A surface that mixes carboxylates with small nonpolar side chains poses a problem of balance: a binder must satisfy charged groups that would otherwise keep their water, while fitting closely against the hydrocarbon between them. The site considered here, on a copper chaperone from Halopelagius, was such a surface, formed largely by helices and adjoining loops. The binder was an antibody Fv, numbered sequentially along each chain.

Target sequence: MAEENARFALRAVKSEDEVEDVEHELSNARGVVAVDIDPESGAADVRYDDDEIGEEQIRGAFQDMGYEVS

Starting Fv: VH: QVQLVESGGGVVQPGRSLRLSCAASGFTFSKYSMHWVRQAPGKGLEWVALIRPSGSLKYYSDSVKGRFTISRDNSKNTLYLQLKSLRPDDTAVYYCVGARYNRSLGRQIHWGQGTLVTVSS VL: DIQMTQSPSSLSASIGDRVTITCRASRHIKNALNWYQHKPGRAPKLLIYEISNLRAGVPSRFSGSGSGTDFTFTISSLQPEDFATYYCQQLDLFTSAFGGGTKVDIK

A model of the two together, with the target as the first chain:
Amino acid sequence: MAEENARFALRAVKSEDEVEDVEHELSNARGVVAVDIDPESGAADVRYDDDEIGEEQIRGAFQDMGYEVS
Amino acid sequence: QVQLVESGGGVVQPGRSLRLSCAASGFTFSKYSMHWVRQAPGKGLEWVALIRPSGSLKYYSDSVKGRFTISRDNSKNTLYLQLKSLRPDDTAVYYCVGARYNRSLGRQIHWGQGTLVTVSS
Amino acid sequence: DIQMTQSPSSLSASIGDRVTITCRASRHIKNALNWYQHKPGRAPKLLIYEISNLRAGVPSRFSGSGSGTDFTFTISSLQPEDFATYYCQQLDLFTSAFGGGTKVDIK
Repeated sequence: MAEENARFALRAVKSEDEVEDVEHELSNARGVVAVDIDPESGAADVRYDDDEIGEEQIRGAFQDMGYEVS
Repeated sequence: QVQLVESGGGVVQPGRSLRLSCAASGFTFSKYSMHWVRQAPGKGLEWVALIRPSGSLKYYSDSVKGRFTISRDNSKNTLYLQLKSLRPDDTAVYYCVGARYNRSLGRQIHWGQGTLVTVSS
Repeated sequence: DIQMTQSPSSLSASIGDRVTITCRASRHIKNALNWYQHKPGRAPKLLIYEISNLRAGVPSRFSGSGSGTDFTFTISSLQPEDFATYYCQQLDLFTSAFGGGTKVDIK
């Protein structure tokens, strides 16, 4: 297991309920170890196994959910 | 009322192509990941492909990767599957499936009735 | 791809019997495990999501348990309407896989 951390700055902030749904779905995804999204600041911290998934897949998932990601 | 209606199935020769469609109604299509799942005669369920709600990310089973293309048009509430280079072992009923998680309602899953694809010479 | 190994492939049981079905994942899948009931001529019906959560309206005789790679589905007292094929399914944002199914027949 090659655990990595990535931090994302999310814009177009969603409701707290929608943020919780994203955290839930991402947390159960293959290779994701932990997800923490601050709905006020839009800061997202993701721990993941880079043998299973990459930072680009995680970025893509946030973008798919309607976030602008920097 | 929730509906998923598949169409486009039929009998085709090996090596040919086919396009399946799935018309959705009664739910917010653009919030659902959409999947194709198939069942060959006398066999179990087999996941084929998924497409994320925005349509930007697509994933395929190894058995169809490179031959099948999933797509969606959220303005028309329609899911598609382009099947190319068809083989006899692609013969199956193809189901349209929508999936979403919502913390208050849990796992929401909607299934269509399926459309039969028969690949034989 | 994730492999879901489901057993048994079939079983015979009488009304009132306790039925147990197992499913093993080829890798750790966290809570991403559903159970379906499938009857001929009908779409599969989701019974249980995230290992053990009964979907609304599903009778309490159905239950699920397990963690990581090993999962169990139980019908505590089989009813006439429960004769069907049951599937486990791994489902997350990026992939899905079904077990091979278990056909539950009347003895």

All structures and binding changes were computed by modelling each variant with the target; none was measured. Each variant was built on the baseline, the best design up to that point.

Heavy-chain P53->K with Y101->R was predicted to be far worse than the starting baseline. P53, in CDR-H2, had rested on target D64, and Y101, in CDR-H3, on target H24 and E25. Although cations might seem suited to these acidic neighbours, the variant had no reliable modelled placement, and neither mutation could be singled out.

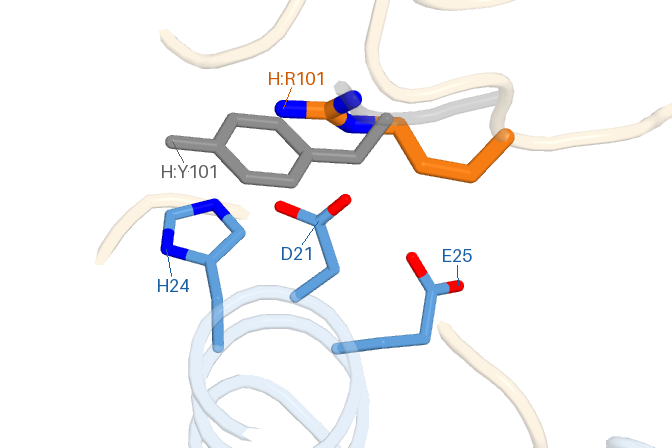
Heavy-chain Y101->R near target D21, H24 and E25, with the old side chain gray, the new one orange and target residues blue. Dashes in these pictures mark polar contacts in a single prediction; some don't hold up in repeat predictions, and the text doesn't count them.

In simulations, light-chain R27->Y with K30->F was predicted to bind less favorably than the baseline. In CDR-L1, Y27 exchanged a salt bridge with target E52 for a hydrogen bond to target R30. K30 had hydrogen-bonded to the target backbone at S27, A29 and V32, whereas F30, with no side-chain donor, only grazed S27 and N28. Either loss could have contributed.

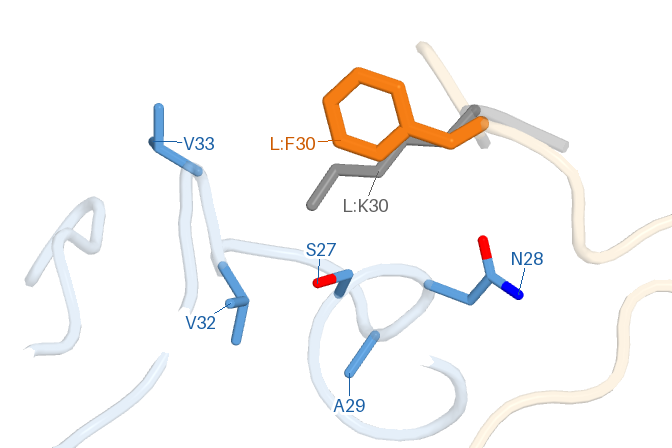
Light-chain K30->F beside target S27, N28, A29, V32 and V33.

Heavy-chain R52->F, compared with the baseline, produced tighter predicted binding and was carried forward. This CDR-H2 position gave up a salt bridge to target D64, but the ring lay against both A61 and D64, and heavy-chain S56 gained a hydrogen bond to D64. Nonpolar packing, with a hydroxyl serving the carboxylate, apparently outweighed the ion pair.

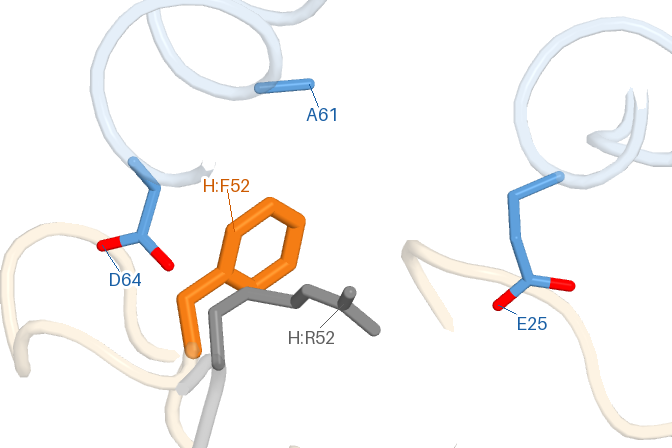
Heavy-chain R52->F with target E25, A61 and D64.

Introduced into this new baseline, heavy-chain S54->D greatly impaired predicted binding. The backbone hydrogen bond to target D64 survived, but a carboxylate now stood where the serine hydroxyl had bonded to that residue. Repulsion was the likely cost, and the bond from heavy-chain S56 also vanished.

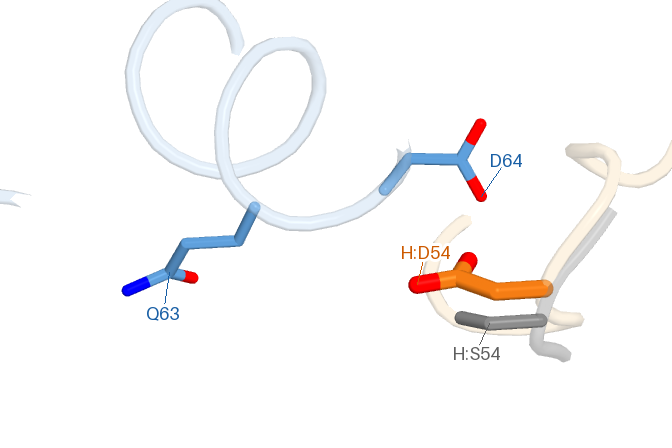
Heavy-chain S54->D next to target Q63 and D64.

Light-chain R27->Q was computed to be about equivalent to the baseline and was not retained. Glutamine lost the salt bridge to target E52 and lay against target R30, suggesting that the ion pair contributed little net benefit.

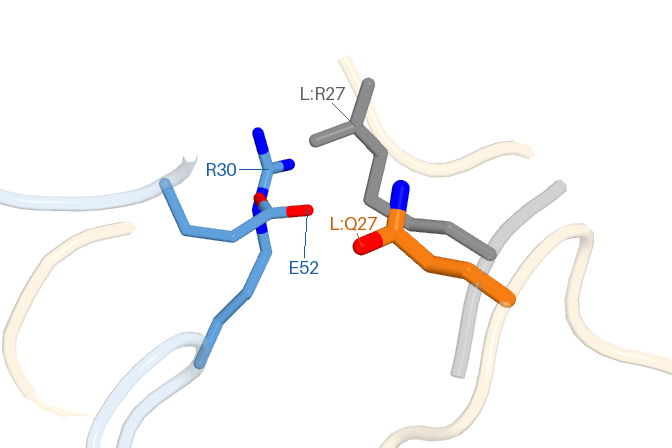
Light-chain R27->Q with target R30 and E52.

When simulated, the heavy-chain L57->P variant was predicted to bind far less favorably than the baseline. Both side chains touched target G60, so the direct contact did not explain the loss. Proline restricts the backbone and lacks an amide hydrogen, and it may have disturbed CDR-H2, since neighbouring S56 lost its bond to target D64.

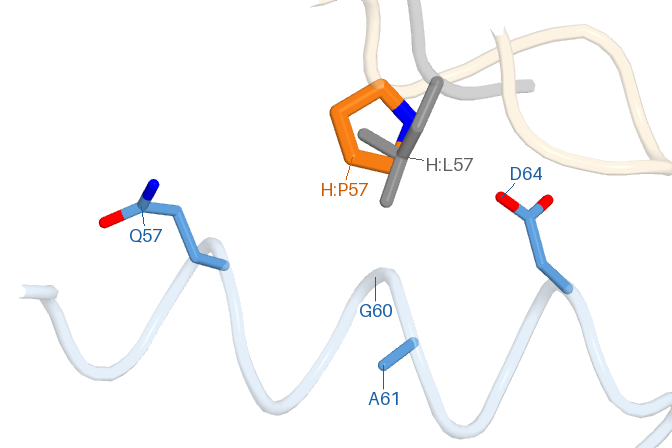
Heavy-chain L57->P near target Q57, G60, A61 and D64.

Light-chain F94->E, set against the baseline, gave much looser predicted binding. The CDR-L3 phenylalanine had covered target A29, I53, Q57 and A61, a mostly nonpolar patch, and with glutamate the complex could not be modelled with confidence. Stripping water from a charge in such surroundings was probably too costly.

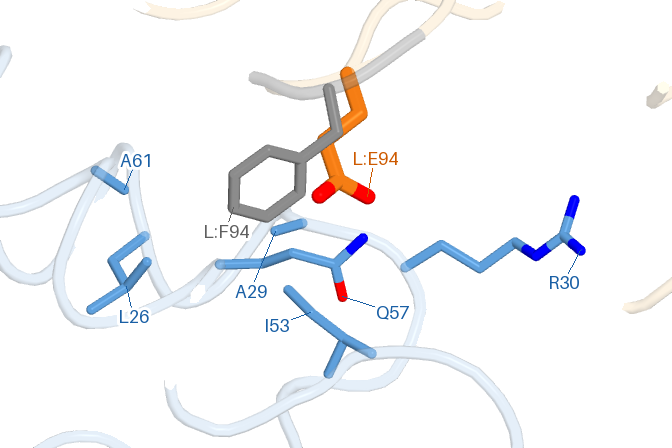
Light-chain F94->E among target L26, A29, R30, I53, Q57 and A61.

Placed in the baseline, light-chain E50->H sharply weakened modelled binding. The CDR-L2 glutamate had packed against target H24 and hydrogen-bonded to it; histidine did neither and merely brushed target E25. Even on an acidic target, a carboxylate appeared valuable where it had a local partner.

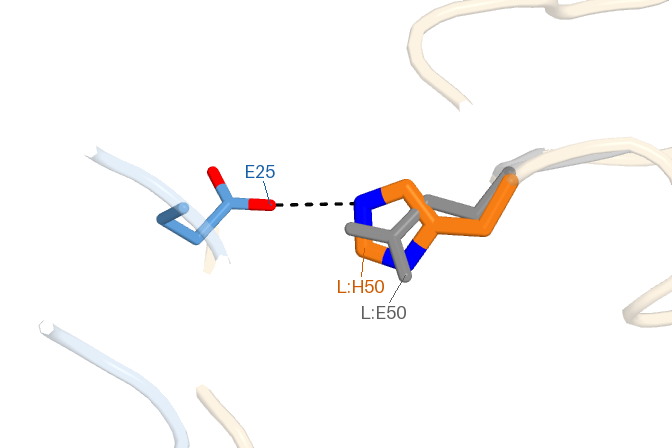
Light-chain E50->H near target E25, with the old binder superimposed on the new pose.

For light-chain L93->I, the prediction was about equal to the baseline, which stayed in place. Both isomers lay against target E25 and L26, with isoleucine touching A29 where leucine had touched M65. This CDR-L3 position seemed to accept either branching pattern.

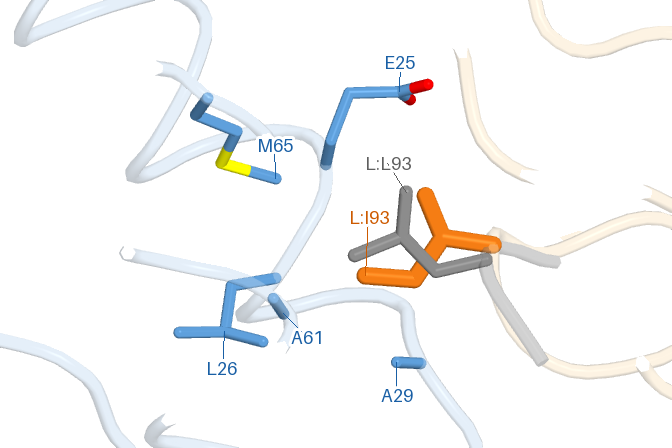
Light-chain L93->I with target E25, L26, A29, A61 and M65.

In complex with the target, heavy-chain R103->Y with light-chain A32->L was computed to bind less favorably than the baseline. Y103, in CDR-H3, kept the packing on target E20 and the backbone bond to D21 but forfeited salt bridges with D17 and E20. L32, in CDR-L1, made fuller contact with target N28. Lost charge pairing was a plausible cause, although the two mutations were not separated.

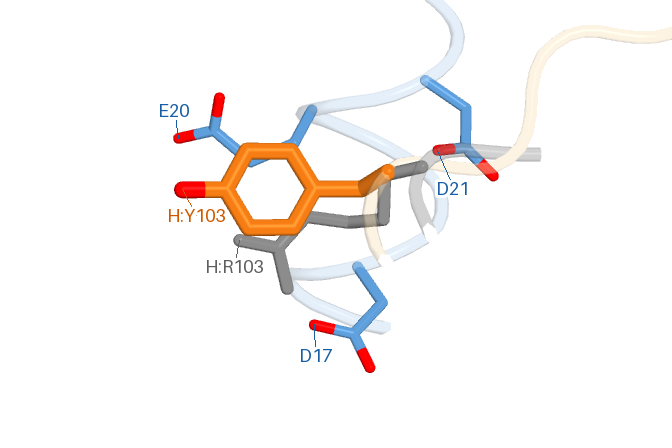
Heavy-chain R103->Y facing target D17, E20 and D21.

Heavy-chain F52->L with light-chain L93->I yielded tighter predicted binding than the baseline, and both were kept. L52 left target A61 but stayed on D64, to which heavy-chain G55 gained a backbone hydrogen bond. I93 spanned target E25, L26, A29 and M65. Because L93->I alone had been neutral, the gain probably came from L52 or from the pairing; the smaller side chain may have let CDR-H2 settle around D64.

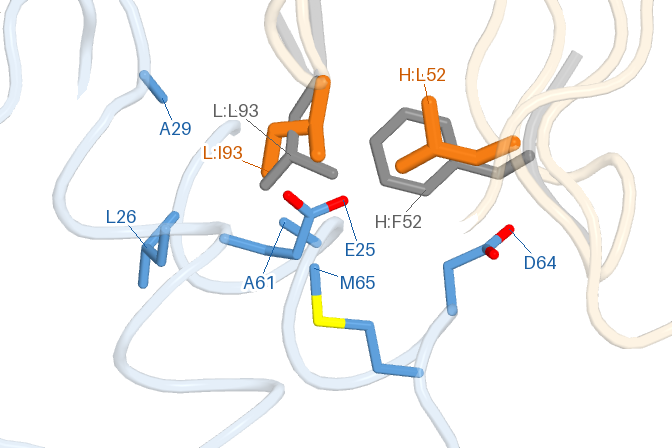
Light-chain L93->I and heavy-chain F52->L with target E25, L26, A29, A61, D64 and M65.

Added to this baseline, heavy-chain Y101->W had little effect on predicted binding and was set aside. Tryptophan covered target D21, H24 and E25 just as tyrosine had, so the larger ring apparently found nothing further to use.

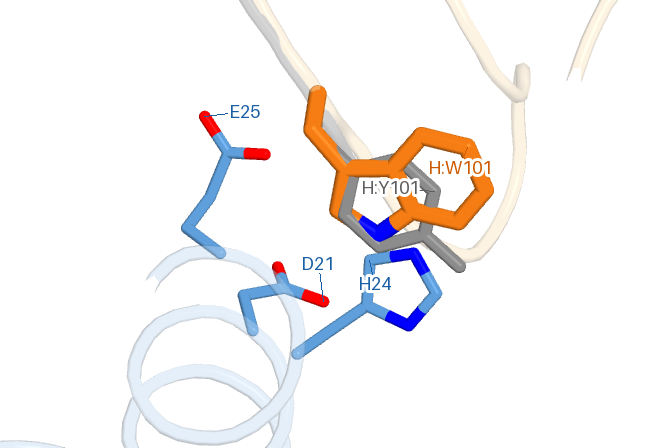
Heavy-chain Y101->W against target D21, H24 and E25.

Heavy-chain S54->L with light-chain I93->R was computed to be far worse than the baseline. L54 kept its backbone bond to target D64 but had no hydroxyl to offer. R93 formed a salt bridge with target E25 and still touched M65, yet abandoned L26 and A29. The new ion pair seemingly could not repay these losses, whose separate shares remained unknown.

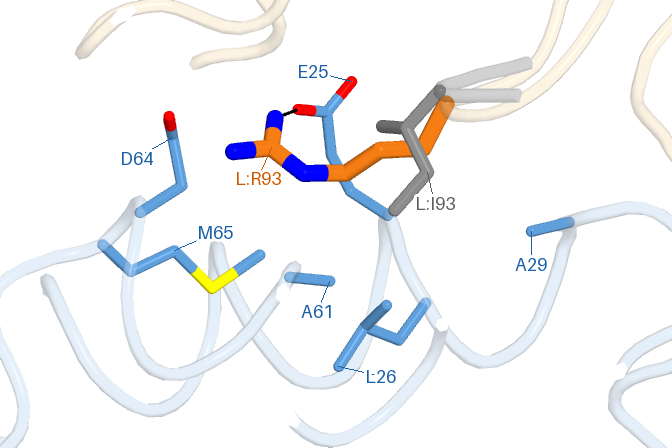
Light-chain I93->R among target E25, L26, A29, A61, D64 and M65.

In simulations, heavy-chain Y101->F with light-chain F94->H was predicted to bind much less favorably than the baseline. F101 remained on target H24 and E25 but lost D21. H94 hydrogen-bonded to the backbone of target R30 and still touched I53, while leaving L26, A29 and A61. Uncovering that nonpolar patch would fit the result for F94->E, though a contribution from F101 could not be excluded.

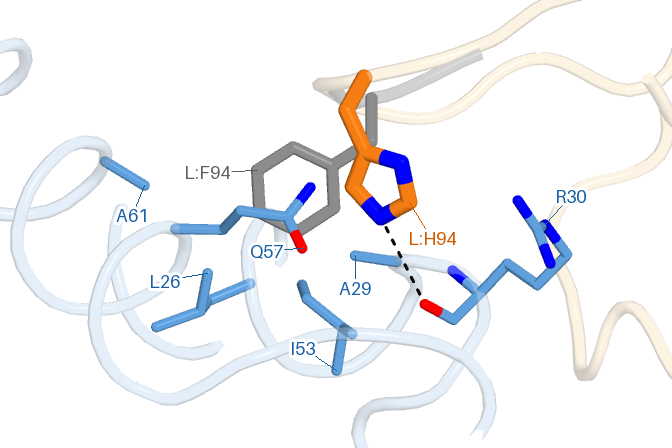
Light-chain F94->H among target L26, A29, R30, I53, Q57 and A61.

Heavy-chain P53->Y, relative to the baseline, produced tighter predicted binding and was adopted. Proline had by now only skimmed target D64, whereas tyrosine made a backbone hydrogen bond to it and reached target M65. The ring probably helped by covering methionine, a task for which the lysine tried earlier, alongside another mutation, would have been less suited.

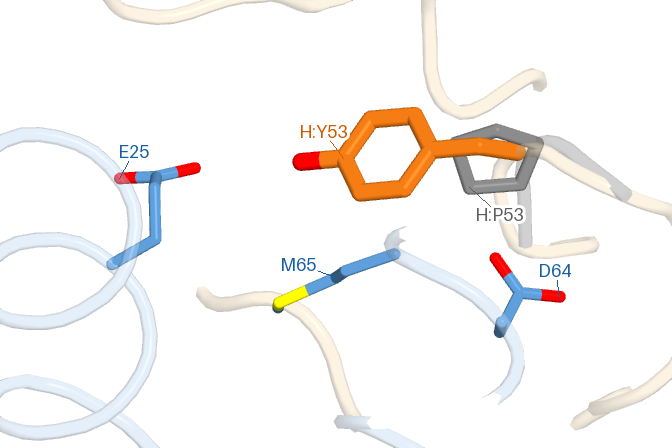
Heavy-chain P53->Y with target E25, D64 and M65.

Introduced into that baseline, light-chain R27->E left predicted binding essentially unchanged and was not kept. Arginine had paired with target E52 while sitting near the like-charged target R30; glutamate paired with R30 while sitting near E52. Attraction and repulsion presumably offset each other either way.

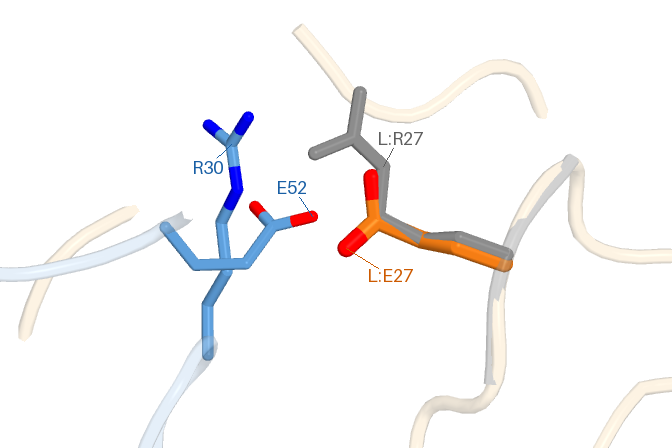
Light-chain R27->E with target R30 and E52.

The best design therefore differed from the start by heavy-chain R52->L and P53->Y and light-chain L93->I. It was predicted to bind far better, with a confidently modelled interface.

Final Fv: VH: QVQLVESGGGVVQPGRSLRLSCAASGFTFSKYSMHWVRQAPGKGLEWVALILYSGSLKYYSDSVKGRFTISRDNSKNTLYLQLKSLRPDDTAVYYCVGARYNRSLGRQIHWGQGTLVTVSS VL: DIQMTQSPSSLSASIGDRVTITCRASRHIKNALNWYQHKPGRAPKLLIYEISNLRAGVPSRFSGSGSGTDFTFTISSLQPEDFATYYCQQLDIFTSAFGGGTKVDIK

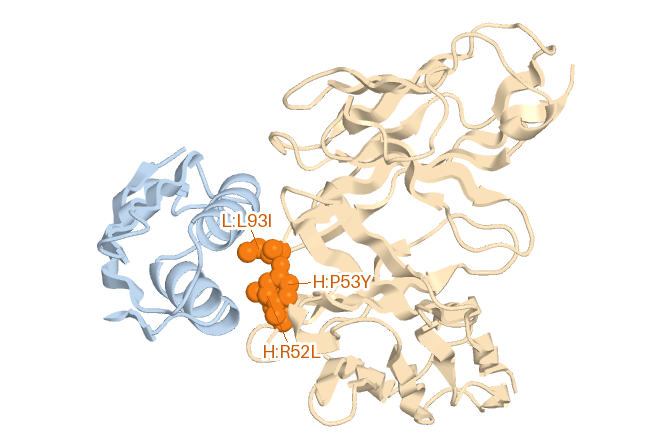
The whole final complex, with the target pale blue, the binder pale orange and side chains that differ from the start as orange spheres.

The predictions favored surrounding target D64 with neutral hydrogen-bond donors, supplied by the CDR-H2 backbone and the hydroxyls of heavy-chain S54 and S56. Beside these, they favored a nonpolar side chain at heavy-chain 52 and tyrosine at 53, reaching target M65. The nonpolar patch around target L26, A29, I53 and A61 was best served by leucine or isoleucine at light-chain 93 and phenylalanine at 94, while either tyrosine or tryptophan at heavy-chain 101 covered target H24 and E25.

Charge was favored where it had a specific partner: light-chain E50 at target H24 and, less certainly, light-chain K30 at the backbone around target S27 and V32, and heavy-chain R103 at target E20. Heavy-chain R107 paired with target E25 but was never varied, and light-chain 27 tolerated either charge or none. The models argued against an acid beside target D64, proline at heavy-chain 57, charged or polar groups on the nonpolar patch, and adding cations simply because the target was acidic.